# Side-chain substitutions in a nanobody against a YdhG-like domain

The nanobody covered a surface of loops, strands and a short helical stretch on its target, a YdhG-like domain-containing protein from Propionibacteriales. All structures and binding effects described here were computed, and none was measured.

Target sequence: MAESEFANVDDYLATQPAEVREVLENVRQVLHDAVPGAGETISYNMPTLTLDDKPLLYFSGWKQHISLYPIPPVDEDLAAAITPYIAGKGTLKFPLQEPIPYDLVARIAGAFVAGRGK

Starting binder sequence: QVQLQESGGGLVQPGGSLRLSCAASGRTSITLYMGWFRQAPGKGREFVASIELIGGYTDYTDSVKGRFTISRDNAKNTMYLQMNNLKPEDTATYYCARILYYDPPAETWNVDHWGQGTQVTVSS

The two are predicted to dock like this:
Amino acid sequence: MAESEFANVDDYLATQPAEVREVLENVRQVLHDAVPGAGETISYNMPTLTLDDKPLLYFSGWKQHISLYPIPPVDEDLAAAITPYIAGKGTLKFPLQEPIPYDLVARIAGAFVAGRGK
Amino acid sequence: QVQLQESGGGLVQPGGSLRLSCAASGRTSITLYMGWFRQAPGKGREFVASIELIGGYTDYTDSVKGRFTISRDNAKNTMYLQMNNLKPEDTATYYCARILYYDPPAETWNVDHWGQGTQVTVSS
Repeated sequence: MAESEFANVDDYLATQPAEVREVLENVRQVLHDAVPGAGETISYNMPTLTLDDKPLLYFSGWKQHISLYPIPPVDEDLAAAITPYIAGKGTLKFPLQEPIPYDLVARIAGAFVAGRGK
Repeated sequence: QVQLQESGGGLVQPGGSLRLSCAASGRTSITLYMGWFRQAPGKGREFVASIELIGGYTDYTDSVKGRFTISRDNAKNTMYLQMNNLKPEDTATYYCARILYYDPPAETWNVDHWGQGTQVTVSS
């Protein structure tokens, strides 16, 4: 009966240091604004945005960065914009010591919606 | 529509080498990854190697690390798999794949297009 460590996204965020939590709250809001009708849950012990009850993307907090997964299919403009943040297969990392590009986070979420239905 | 055409398979002795090619054609949105999968008789299709089309990052299943090298030629829109020091266990049909994305938490590759496959047989 080892389930997810967190019952919901609020519980996850409550465990995060204040600086990380604030950034993750902003990411959370940006994602919901970008994907009307999205839900949320915990999968793999991290916040998970859902659409039509299916996982769309995941986000998590770390000591010196936040992460977003997976990397969606993208056009050339978006590909260029995300390249500095690619940190291995399917992973984007955004350092906390730099301004978080919330408009880019929104664009990434939008790319998943545009590609959905396959 | 995307079309993937593999070539370069064949029969080779253990320790030998082969180079597979995958030519991609058709107009579509940019995908970040292309890759190679293989299917041995009686088994499911398994991941072999991937290459990130923008950053050049490569990944390999453990059994081929150090022996196989994935690469691409952007001018020819062609991906390659150099297979060195081939072993009988590498015998399989090799498929080129256009990958929509890799899901790190789920550890899954999401493929939307497959080539027809090319046979690699390693036999003494």

Numbering is sequential along each chain and follows no antibody scheme. Each mutant was built from, and compared with, the working design, meaning the best binder up to that point.

## 1. I54F and Y101I

Introducing I54F and Y101I greatly decreased the predicted affinity. In CDR2, I54 had rested against target helix residues A79 and T83, whereas F54 reached only A79, perhaps because a flat ring fitted the helix less well. In CDR3, I101 kept the tyrosine's contact with target P70 and added P73, but binder I30 lost target E76.

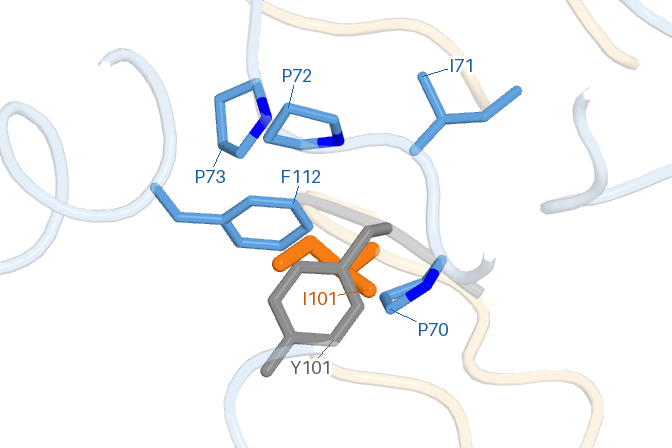
Y101I is shown with target P70, I71, P72, P73 and F112, with the old side chain gray, the new one orange and the target blue. Each close-up shows one of several predicted models, with close polar atoms joined by dashes; some don't hold up in repeat predictions, and the text doesn't count them.

## 2. Y33F and E52M

The Y33F/E52M mutant was predicted to be the stronger binder and became the working design. In CDR1, F33 stayed against target K89 but gave up the tyrosine's hydrogen bond to the G90 backbone. In CDR2, M52 touched target K89 as well as the glutamate's partner, I86. Methionine plausibly suited these hydrocarbon surfaces better than a charged group. Binder I30 also traded its backbone hydrogen bond with target V74 for a packing contact.

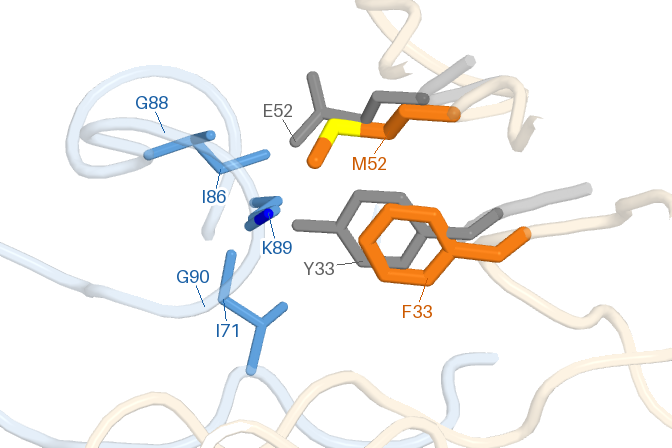
E52M and Y33F are shown with target I71, I86, G88, K89 and G90.

## 3. M52E, L100S and A106K

With M52E, L100S and A106K, the modelled interaction lost much of its strength. The restored glutamate hydrogen-bonded to the target K89 backbone and met G88, but left I86. In CDR3, the small, polar S100 only grazed target P73, which leucine had covered, while K106 made fuller contact with target Y44 than alanine had. Lost nonpolar contact may have outweighed these gains.

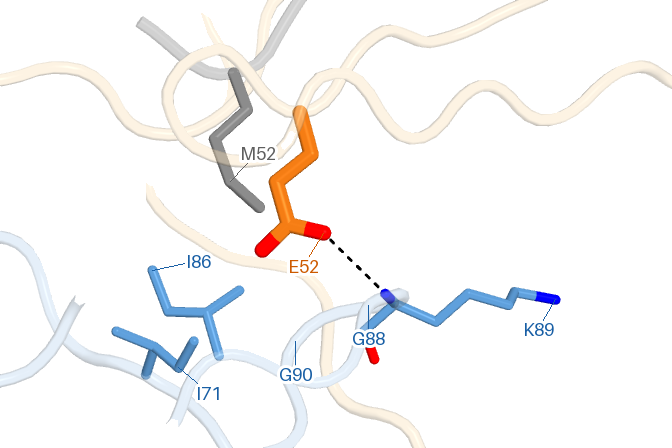
M52E is shown with target I71, I86, G88, K89 and G90.

## 4. I30V, Y102D and P104L

With I30V, Y102D and P104L, predicted binding weakened sharply, and the binder adopted a different pose. CDR1 position 30 moved from target V74 and D75 to Y44. In CDR3, position 102 left target K89 and, as aspartate, hydrogen-bonded to W62, H65, S67 and Y69. L104 found no lasting partner, whereas proline had lain against target Y69, P70 and G90. That rigid ring may have helped shape the loop.

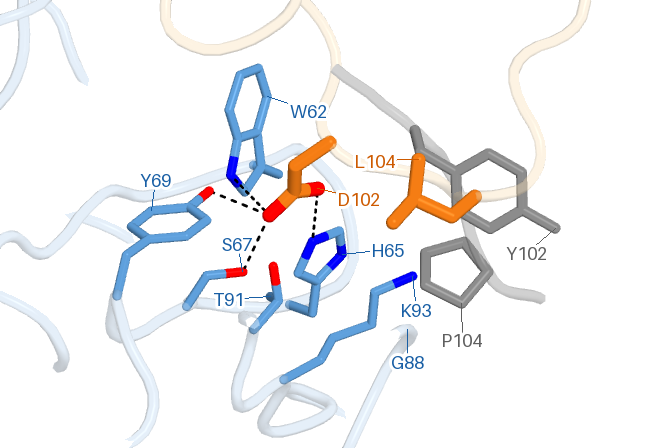
Y102D and P104L are shown with target W62, H65, S67, Y69, G88, T91 and K93, the old binder overlaid on the new pose.

## 5. Y57V, Y101L and P105I

For Y57V, Y101L and P105I together, predicted binding was higher, and all were carried forward. I105 kept the proline's contacts with target Y44 and Y58 and extended to M46 and Y69, suggesting that a larger branched side chain filled this aromatic patch better. L101 added target P73 to the tyrosine's P70 and F112. CDR2 position 57 made no stable contact before or after.

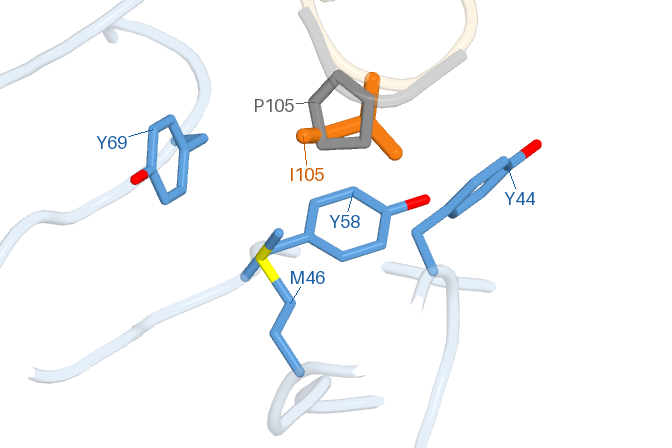
P105I is shown with target Y44, M46, Y58 and Y69.

## 6. F33A and I54Q

With F33A and I54Q, the complex was expected to form much less readily. Alanine lost the phenylalanine's contact with target K89, presumably being too short. Q54 stayed beside target A79 and replaced packing against T83 with a hydrogen bond. A polar contact can add little, since both partners must first shed water.

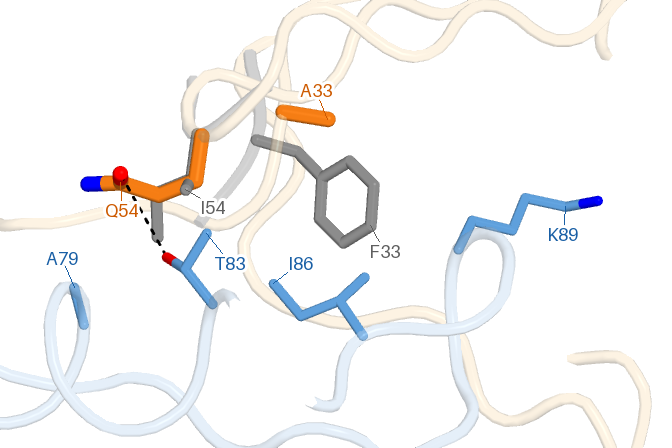
I54Q and F33A are shown with target A79, T83, I86 and K89.

## 7. D59R and Y102H

Introducing D59R and Y102H markedly decreased the predicted affinity. D59 in CDR2 had formed a salt bridge with target K89, whereas arginine brought a like charge and scarcely met it. H102 only brushed the lysine that tyrosine had leaned against, and binder F33 lost that contact too. The arrangement around target K89 appeared to have come apart.

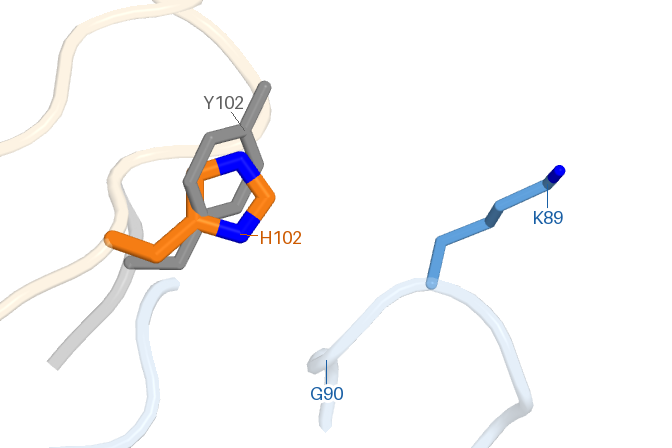
Y102H is shown with target K89 and G90.

## 8. F33P and A106R

The F33P/A106R mutant was predicted to be a far weaker binder, and it could not be placed reliably on the target. Previously, F33 had lain against target K89 and A106 had skimmed Y44. Proline lacks both an aromatic ring and a backbone NH and may have distorted CDR1, but the arginine's part could not be separated.

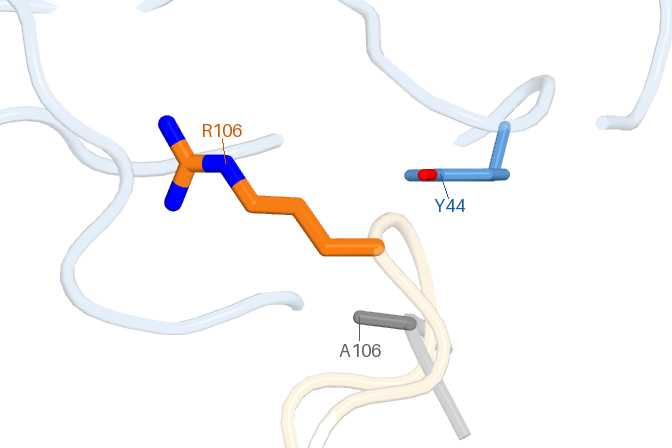
A106R is shown with target Y44, the mutant overlaid on the earlier pose.

## 9. F33D and I105L

With F33D and I105L, the modelled interaction lost considerable strength, and the pose was uncertain. Aspartate removed the ring beside target K89, and the chance of pairing with that lysine did not appear to compensate. Leucine changed the branching of the side chain that had met target Y44, M46, Y58 and Y69. Either change could have contributed.

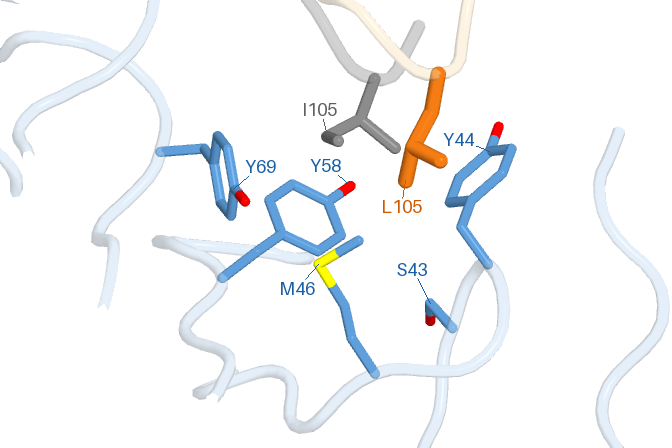
I105L is shown with target S43, Y44, M46, Y58 and Y69, the mutant overlaid on the earlier pose.

## 10. M52Y and I105Q

With M52Y and I105Q, predicted binding weakened greatly, and the pose shifted. Y52 left the methionine's partner, target I86, for I71 and G90, hydrogen-bonding to the I71 backbone. Q105 abandoned the isoleucine's aromatic patch and lay only loosely near target Y12, N45 and W62. A polar amide was probably a poor match for that patch.

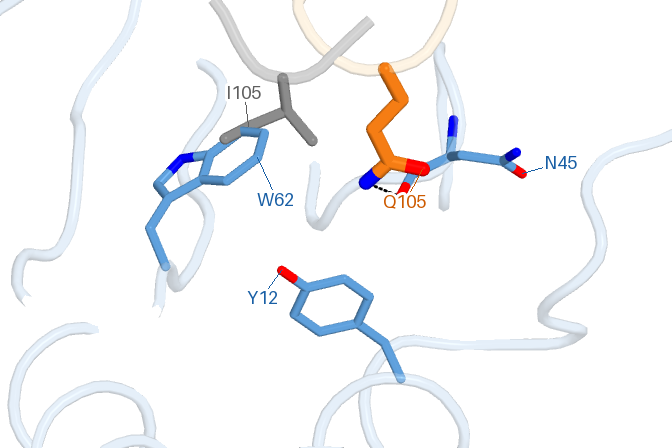
I105Q is shown with target Y12, N45 and W62, the old binder overlaid on the new pose.

## 11. F33Y and A106P

For F33Y and A106P, predicted binding was much lower. Tyrosine kept the ring against target K89 and added a hydrogen bond to its backbone, while P106 met target Y44 more fully than alanine had. Binder L101 lost target P73, but the contacts did not explain so large a decline.

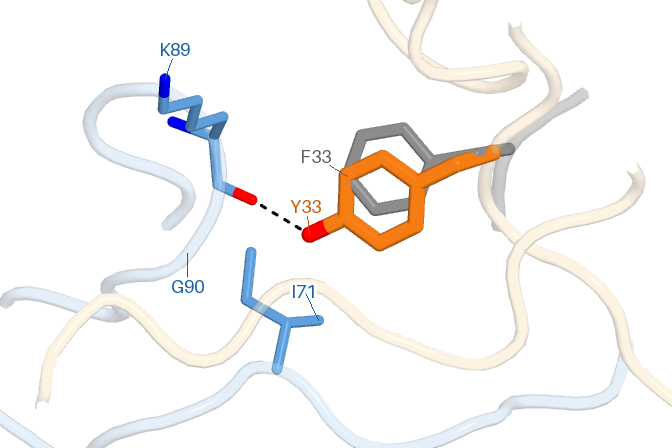
F33Y is shown with target I71, K89 and G90.

## 12. L100F and Y102F

With L100F and Y102F, the complex was expected to form far less readily. F100 reached target P73, G115 and K118, where leucine had only lightly touched P73, and F102 remained against target K89 without the hydroxyl. Binder L101 lost target P73, possibly displaced by the neighboring ring. Otherwise the contacts offered little explanation.

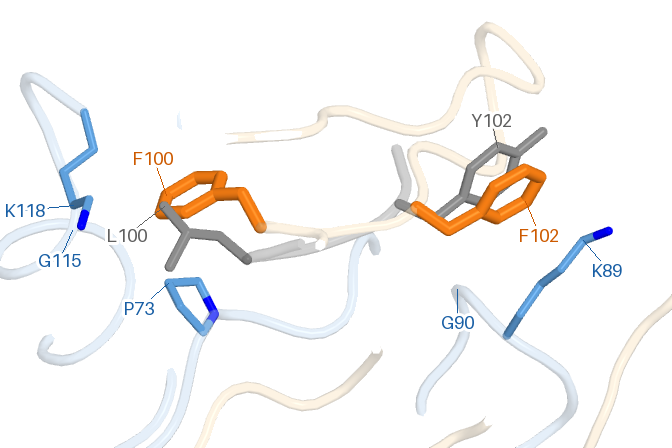
Y102F and L100F are shown with target P73, K89, G90, G115 and K118.

## 13. F33Y and L101G

Introducing F33Y and L101G greatly decreased the predicted affinity and left no dependable pose. Glycine removed the side chain that had contacted target P70, P73 and F112, and probably loosened CDR3. F33Y returned a hydroxyl to the ring beside target K89. It had also been present in mutant 11, so the loss could not be assigned to glycine alone.

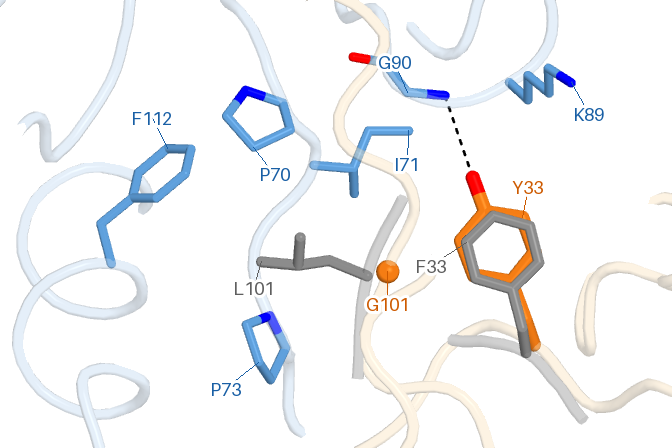
L101G and F33Y are shown with target P70, I71, P73, K89, G90 and F112.

## 14. G55A and A106R

The G55A/A106R mutant was predicted to be the stronger binder and became the working design. Where alanine had only skimmed target Y44, R106 lay against it and hydrogen-bonded to Y58, a role suited to a long side chain with a polar tip. In CDR2, A55 lightly touched target I86, where glycine had made no stable contact, and binder I54 gained target I82 and I86. Because mutant 8 had also carried A106R, F33P became the likelier cause of that earlier loss.

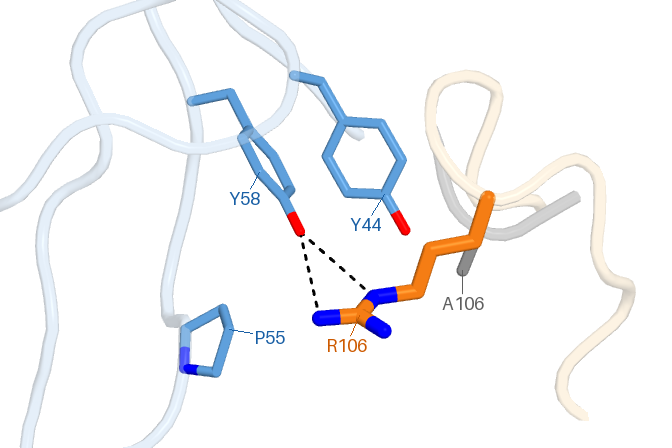
A106R is shown with target Y44, P55 and Y58.

## 15. F33L and D103E

With F33L and D103E, the modelled interaction lost much of its strength, and the pose shifted. Leucine made only marginal contact with target K89, suggesting that it could not replace the flat ring. In CDR3, D103 had lightly touched target Y58 and P70, but the longer glutamate held no contact. Binder I54 also lost target I82.

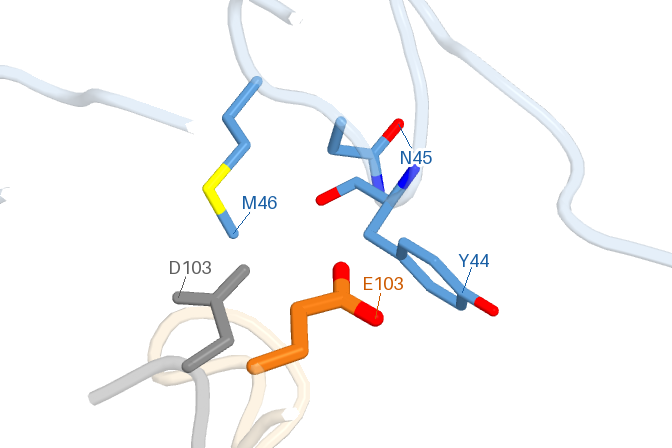
D103E is shown with target Y44, N45 and M46, the old binder overlaid on the new pose.

## Final design and preferences of the target

Mutant 14 was the best design, carrying Y33F, E52M, G55A, Y57V, Y101L, P105I and A106R. Its interface was modelled with confidence, and it was predicted to bind far better than the starting binder.

Final binder sequence: QVQLQESGGGLVQPGGSLRLSCAASGRTSITLFMGWFRQAPGKGREFVASIMLIAGVTDYTDSVKGRFTISRDNAKNTMYLQMNNLKPEDTATYYCARILLYDPIRETWNVDHWGQGTQVTVSS

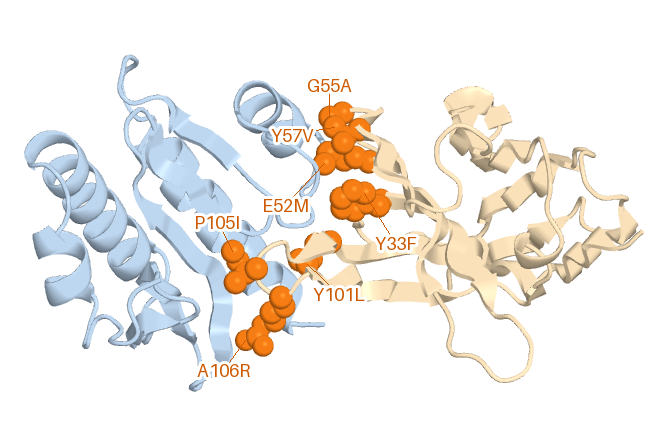
The whole final complex is shown with the target pale blue, the binder pale orange and side chains that differ from the start as orange spheres.

Because substitutions were always combined, preferences at single positions remained inferences. The predictions favored surrounding target K89 with aromatic binder residues (F33, Y102 and W109) and a negative charge at D59. They favored nonpolar side chains elsewhere: M52 and I54 against target I86 and the neighboring helix, and I30, L32, L100 and L101 along the target loop from P70 to D75. At the target's tyrosine-rich patch (Y44, M46, Y58 and Y69), they favored a rigid P104, a branched I105 and a long, hydrogen-bonding R106.

The predictions disfavored mutants that removed the ring at binder position 33, reversed the charge at 59, or placed small or polar residues at the nonpolar positions. Mutants with larger rings at 52, 54 or 100 also fared poorly, and added hydrogen bonds did not rescue those that gave up nonpolar contact.